Designing a minibinder for a MarR family regulator

The binder covers a mostly helical, arginine-rich surface on a DNA-binding MarR family transcriptional regulator from Actinomycetota. Nothing here is measured: the structures and the effects on binding are all computed predictions.

Target sequence: MGTSGLSELSEHQAAVWARYQRMRVLLAGRLGRELAARTGLSEADFEILTALAESPDGDGVRALTLRCGLEWEKSRLSHQLRRMEQRGLVVRCECAEDNRGAVVRITEHGRELAAEAKRCHDEAVRRYVADALTAEQLDALGEIADAVLRRLPR

Starting binder, 89 residues: MSKLERQEEKFESIKADFEILEKFGARDPSHELESIAFRAVDLLDEIAGGSLDREKIFDKLDEMSDDEKFDFPGELVEELARELEKLAQ

The two are predicted to dock like this:
């Protein structure tokens, strides 16, 4: 009865984890495909547009603030914003007051697509997750998520 | 932590994330595969001393089919493994 066996997943734990990972990956793919089909947006586009739309600041959001809030690499955010600007979803402006880098603003076109994307996302979550579960199972899912999140570093 | 140790840590994280998607994915793409490719290219560029034309690589990735998007990150992971192995020698 060595302790090394306690550091590995049991067969049951591994099987449950594999089912969760399969669900997570396949669900994310389905949601992303439906979002793209309806709006042309990636999930990455949607995350950025959501963050911008939720900002109380009509002057936009600094790129550094977006990066930190999303916890993305600088290069990933920079490239994503360039792609989105080319598609007319956002604009980047130099902040004249402090010269510390770009401020990102959502365009009217970006707002329209973000709103449609939110509807698409909510409909898909309802169809594939909420409607597939009983009320008790949905509550349990939330409790399971909370339990795991409490163990994660801030 | 040494520069090489940080690079190896980044590689192991990239590899682990890719292996989950490879094992369980339906080859239906995701910004997750794209994220892996970005992280891999950034690390390759770091190893290469900043000499890669990253934006050209990223633009190419934007144009890939779903099958190509699924395969390309694995190719990058293999290239990273080779490059880090050279640095460790």
């Amino acid at each position: 009865m060595g302790t090394s066996g306690l550091s590995e997943l049991s067969e049951h734990q591994a099987a449950v984890w594999a089912r969760y990972q399969r669900m997570r990956v396949l669900l994310a793919g389905r949601l992303g495909r439906e979002l793209a089909a309806r709006t042309g947006l990636s999930e990455a586009d949607f995350e950025i547009l959501t963050a911008l739309a939720e900002s109380p600041d009509g002057d936009g959001v600094r790129a550094l603030t977006l990066r930190c809030g999303l916890e993305w690499e600088k290069s990933r955010l920079s490239h994503q914003l360039r792609r989105m600007e080319q598609r007319g979803l956002v604009v980047r402006c130099e902040c004249a007051e402090d010269n510390r880098g770009a401020v990102v603003r959502i365009t009217e076109h970006g707002r329209e697509l973000a709103a449609e994307a939110k509807r698409c996302h909510d409909e898909a979550v309802r169809r594939y997750v909420a409607d597939a579960l009983t009320a008790e199972q949905l509550d349990a899912l939330g409790e399971i998520a909370d339990a795991v999140l409490r163990r994660l570093p801030r | 932590m040494s520069k090489l140790e940080r690079q190896e840590e980044k590689f192991e994280s990239i590899k682990a994330d890719f292996e989950i998607l490879e094992k369980f994915g339906a080859r239906d793409p995701s910004h997750e595969l794209e994220s892996i490719a970005f992280r891999a290219v950034d690390l390759l560029d770091e190893i290469a001393g900043g000499s890669l034309d990253r934006e050209k690589i990223f633009d190419k990735l934007d144009e890939m089919s779903d099958d190509e998007k699924f395969d390309f990150p694995g190719e990058l992971v293999e290239e990273l493994a080779r490059e880090l192995e050279k640095l460790a020698q």

Binder helix 1 and the loop after it lie against the target stretch from A18 to R33. Helices 2 and 3 cover the target from E73 to R83, with helix 2 also reaching R24, E43 and A44. Each trial makes replacements in the template, the best binder so far.

1. If the binder is given D59H, in helix 3, it will likely bind the target far worse. D59 forms a salt bridge with target R82, and with histidine there the complex has no reliable predicted arrangement. Histidine is mostly uncharged, so the loss of attraction to arginine is a plausible cause. The starting binder remains the template.

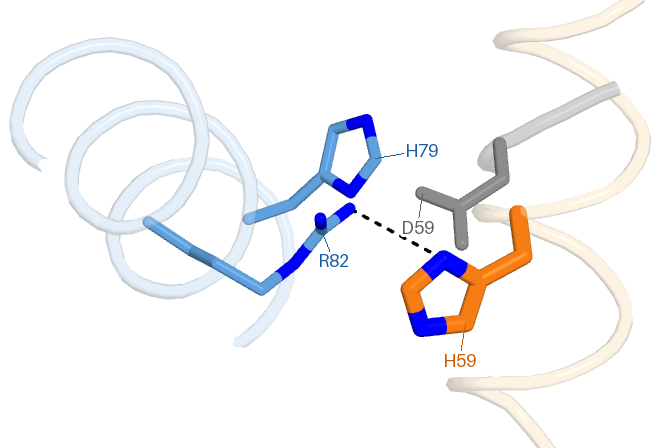
D59H beside target H79 and R82, with the old side chain gray, the new one orange and target residues blue. Each close-up shows one of several predicted models, with close polar atoms joined by dashes; the text counts only contacts that most of the models share.

2. Carrying P29A and H31N, the binder is predicted to bind far better than the template. Loop residue 29 only grazes the target either way. In helix 2, H31 rests on target E43 and A44 and hydrogen-bonds to R76. N31 gives up A44 but adds a hydrogen bond to E47 and a backbone hydrogen bond with R76, while binder A26 settles on target V25. An amide both donates and accepts hydrogen bonds, which suits a site of mixed charge, but removing proline may also relax the loop. The credit cannot be divided, and both replacements enter the template.

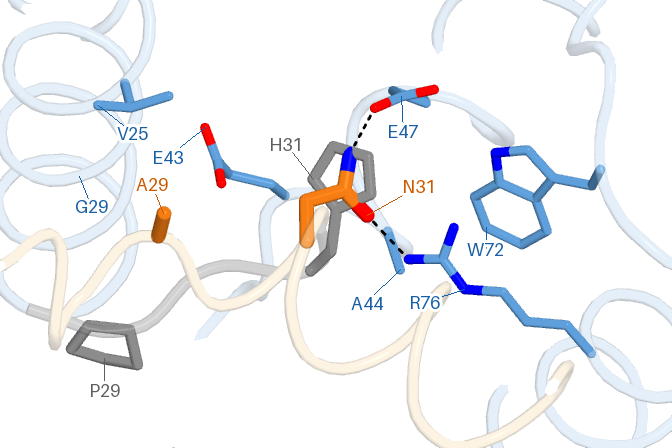
H31N and P29A with target V25, G29, E43, A44, E47, W72 and R76.

3. S35H, in helix 2, likely favors complex formation. Serine hardly reaches target E73 and R76, whereas histidine hydrogen-bonds to both and packs against W72 and R76. The larger polar ring seems to fill space that serine leaves empty. Binder N31 loses its backbone hydrogen bond, and D59 gains a second salt bridge, to target R83. S35H is carried forward.

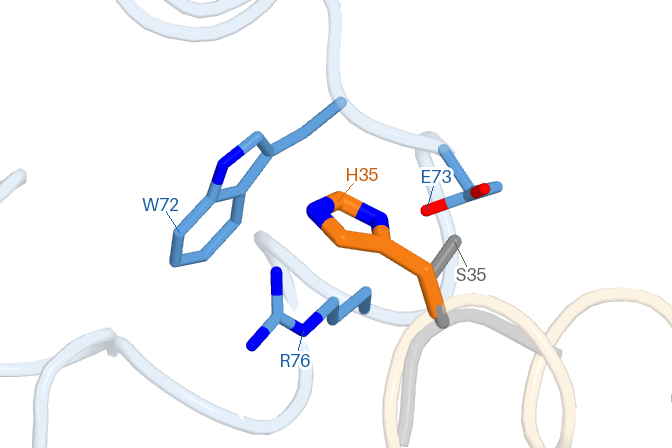
S35H with target W72, E73 and R76.

4. If the binder is given D28W in the loop and D59Q in helix 3, it will likely bind far worse. W28 lies against target G29 and R33 but cannot keep the aspartate's salt bridge to R33. Q59 loses the bridges to target R82 and R83 and only brushes H79. Binder E34 picks up R83, apparently too little compensation. Either lost charge could be responsible, and neither replacement is kept.

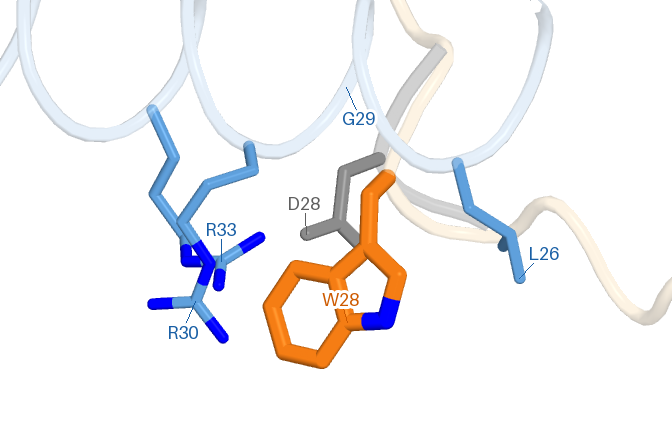
D28W with target L26, G29, R30 and R33.

5. Carrying F24N, in helix 1, the binder is expected to bind about as well as the template. Phenylalanine spreads across target A18, Q21, R22 and V25. Asparagine covers only R22 and V25 but hydrogen-bonds to R22, which may offset the lost packing. The template keeps F24.

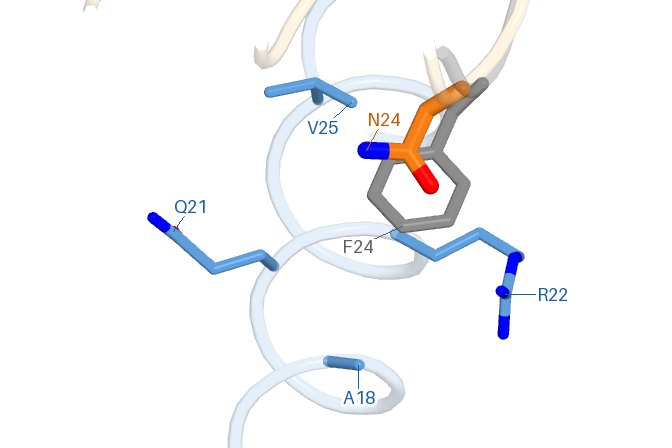
F24N with target A18, Q21, R22 and V25.

6. D62Q, in helix 3, likely disfavors complex formation strongly. D62 hydrogen-bonds to target H79 and forms a salt bridge with R83, while neutral glutamine merely leans on R83. Farther away, despite some new loop contacts, binder L21 and A26 leave target V25, and binder F24 leaves A18. This suggests that the aspartate helps seat the whole binder, and D62 stays.

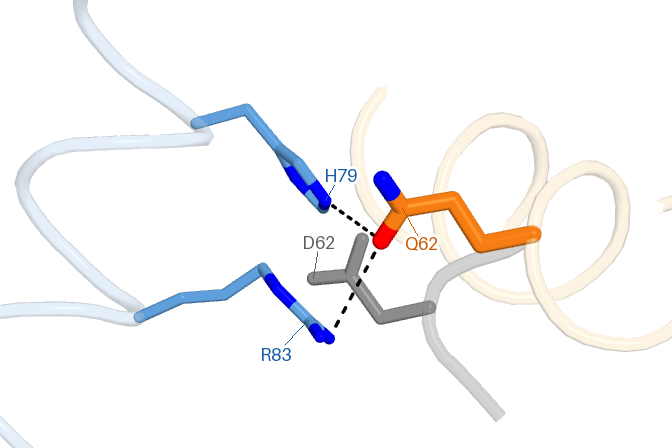
D62Q with target H79 and R83, the old binder overlaid on the new pose.

7. If the binder is given A26N, in the loop, it will likely bind far worse. The alanine methyl rests on target V25, while asparagine finds no stable partner. Binder E34 also replaces D59 in pairing with target R83. A larger, polar side chain probably suits this small nonpolar contact poorly. The template is unchanged.

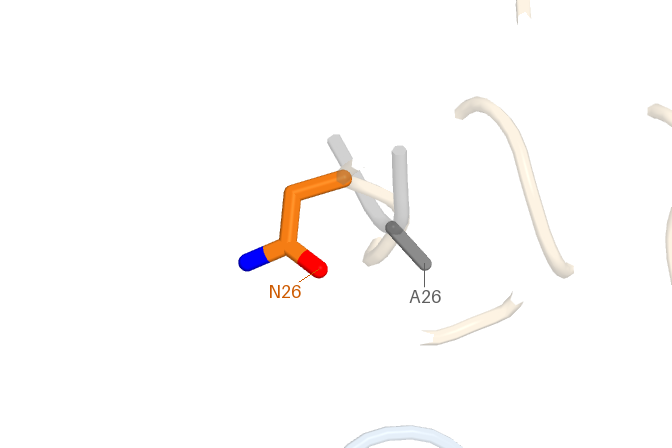
A26N, with the old binder overlaid on the new pose and no target residue near enough to draw.

8. Carrying F38L, in helix 2, the binder is predicted to bind far worse than the template. F38 lies against target S75, R76 and H79, and with leucine the binder finds no dependable placement. Leucine is hydrophobic too, but it lacks the broad, flat face that can pack on arginine and histidine, which may be what matters. F38 is retained.

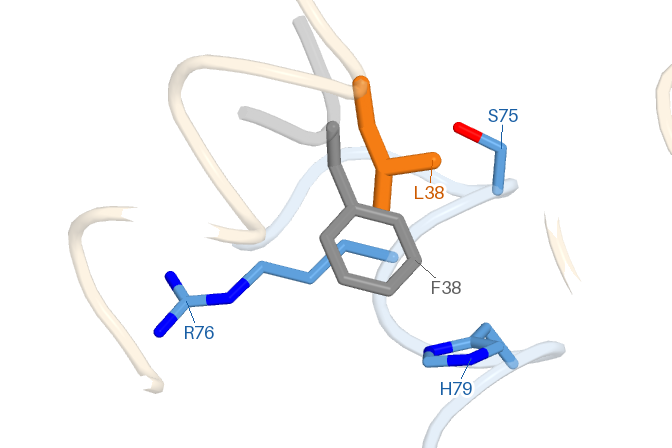
F38L with target S75, R76 and H79.

9. F38I likely disfavors complex formation by a wide margin. The modelled placement is again uncertain, so there are no trustworthy new contacts to compare with the ring's packing on target S75, R76 and H79. Two differently branched aliphatic residues give the same result, suggesting that hydrophobicity alone is insufficient. The replacement is dropped.

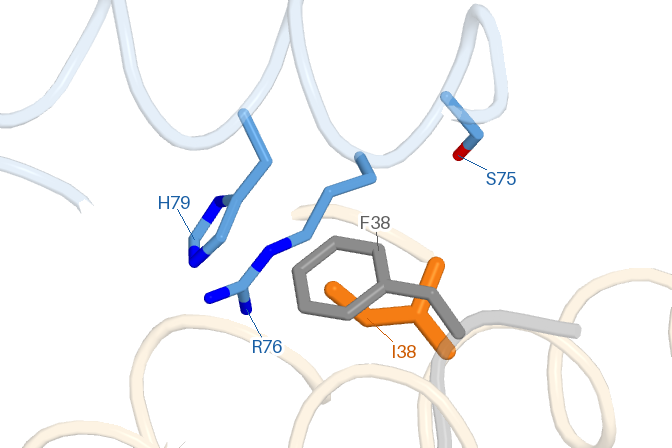
F38I with target S75, R76 and H79.

10. If the binder is given D42S in helix 2 and D59H in helix 3, it will likely bind far worse. Residue 42 trades its hydrogen bond to target S75 for one to E73, and binder H35 loses its own bond to E73. H59 forms neither of the aspartate's salt bridges, and binder E55 loses its hydrogen bond to target H79. D59H alone was already unfavorable, so the effect of D42S is unresolved. Neither is kept.

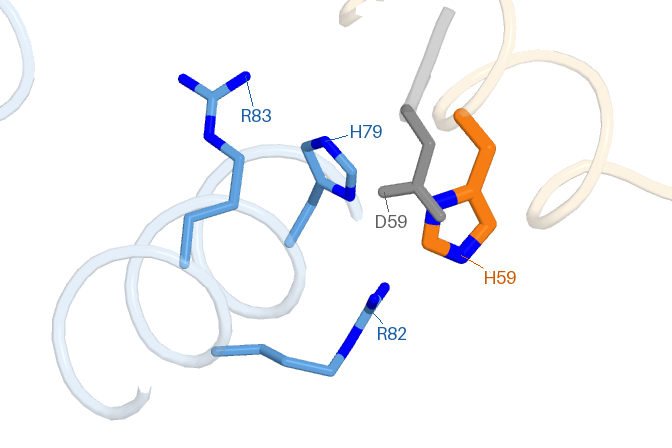
D59H with target H79, R82 and R83.

11. Carrying E34L and F38H, both in helix 2, the binder is expected to bind far worse than the template. E34 now forms a salt bridge with target R76, which leucine scarcely touches. H38 still packs on target R76 and H79 but not on S75. Binder F24 also loses target A18, and A26 loses V25. The missing charge, the smaller ring or both may be responsible, and the template stands.

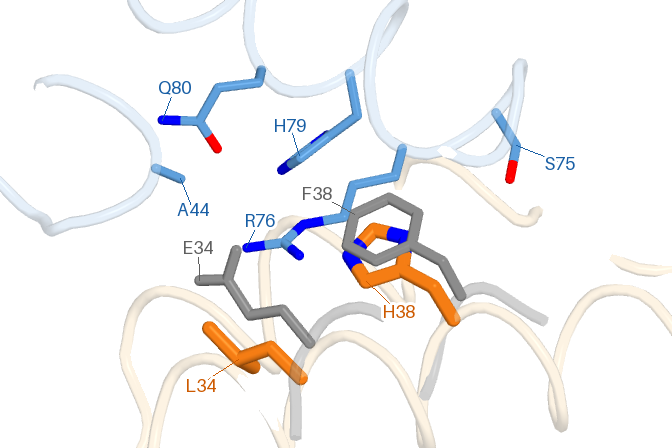
F38H and E34L with target A44, S75, R76, H79 and Q80.

12. F58L with D59N, both in helix 3, likely disfavors complex formation strongly. L58 keeps the phenylalanine's contact with target H79 but loses S75, which instead hydrogen-bonds to binder R54. N59 has nearly the shape of aspartate, yet makes no salt bridge to target R82 or R83. Every variant lacking the acid at 59 fares badly, consistent with a need for charge, although F58L may contribute here. Both replacements are discarded.

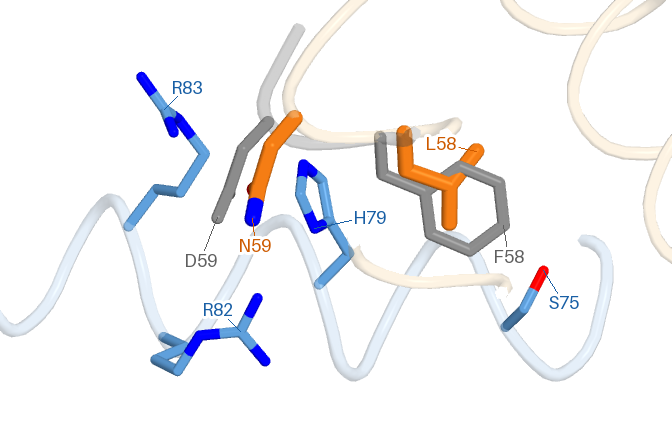
D59N and F58L with target S75, H79, R82 and R83.

13. If the binder is given P73A, in helix 4, it will likely bind the target better. Neither proline nor alanine at this binder position has a lasting contact with the target, so the contacts do not explain the gain. Alanine favors helices and may steady the binder's own fold. P73A joins the template.

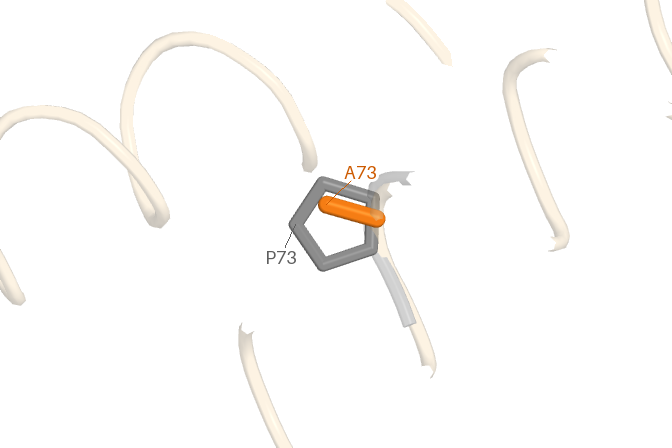
P73A, with no target residue near enough to draw.

14. Carrying E32K, in helix 2, the binder is predicted to bind far worse than the template. E32 forms a salt bridge with target R24, whereas lysine holds no steady contact and is probably repelled by the arginine. The neighboring binder loop loosens too, as A26 leaves target V25 and D28 leaves G29. E32 stays.

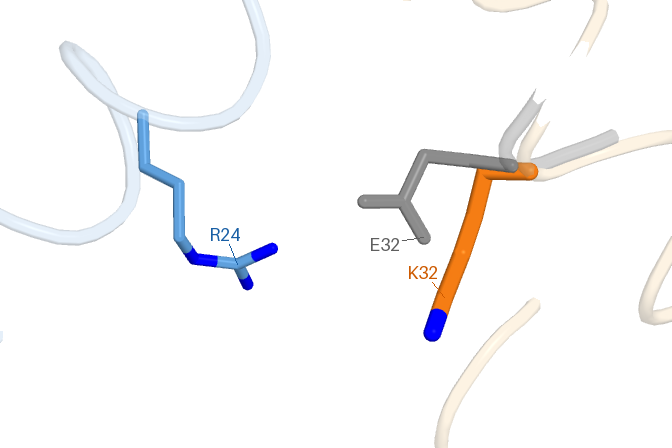
E32K with target R24.

15. F24L, in helix 1, likely disfavors complex formation markedly. Of the ring's target partners, A18, Q21, R22 and V25, leucine keeps only V25. Binder D28 also stops packing on target G29, and E55 on H79. Since asparagine was tolerated, a ring is not essential. Phenylalanine and asparagine both engage R22, which may be what leucine lacks. The template keeps F24.

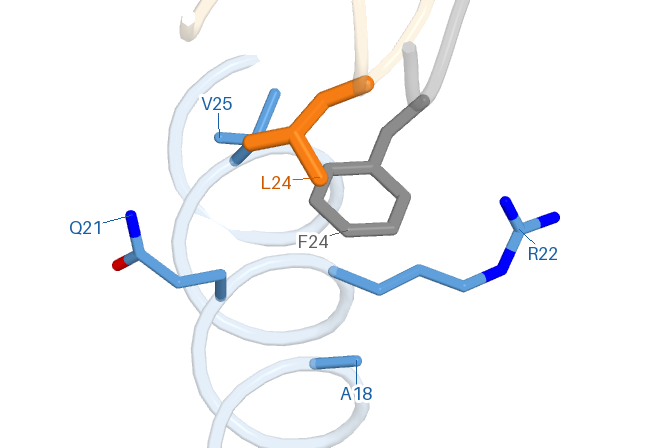
F24L with target A18, Q21, R22 and V25.

The best design is the template from trial 13, carrying P29A, H31N, S35H and P73A. It has a confidently modelled interface and is predicted to bind far better than the starting binder.

Final binder: MSKLERQEEKFESIKADFEILEKFGARDASNELEHIAFRAVDLLDEIAGGSLDREKIFDKLDEMSDDEKFDFAGELVEELARELEKLAQ

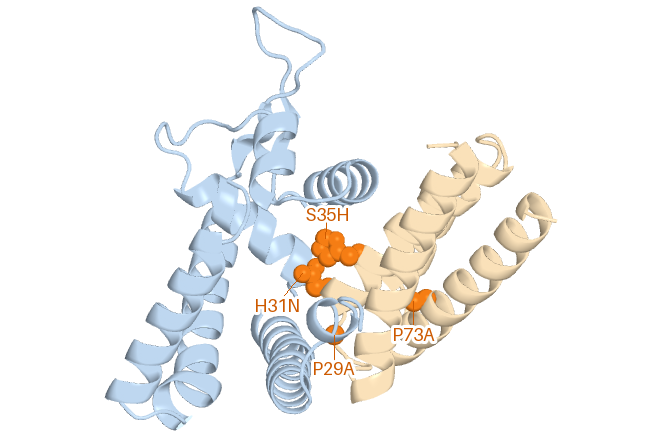
The final complex, with the target pale blue, the binder pale orange and the side chains that differ from the start as orange spheres.

The predictions favor a binder that meets this target's arginines with acids. Binder E32 pairs with target R24, D59 with R82 and R83, and D62 with R83 and H79, and each has support from a single replacement. D28, E34 and E55 add bridges to target R33, R76 and R82, though none is tested alone.

Around target W72 to H79, the predictions favor phenylalanine at binder position 38 and a hydrogen-bonding histidine at 35, with F58 packing nearby. Asparagine at 31, reaching target E47 and R76, is favored together with alanine at 29. Near target V25, they favor a small nonpolar residue at 26 and, at 24, a side chain that engages R22. Away from the interface, they prefer alanine to proline at binder position 73. They argue against neutralizing or reversing the interface acids, putting a larger polar residue at 26, and exchanging F24 or F38 for an aliphatic side chain.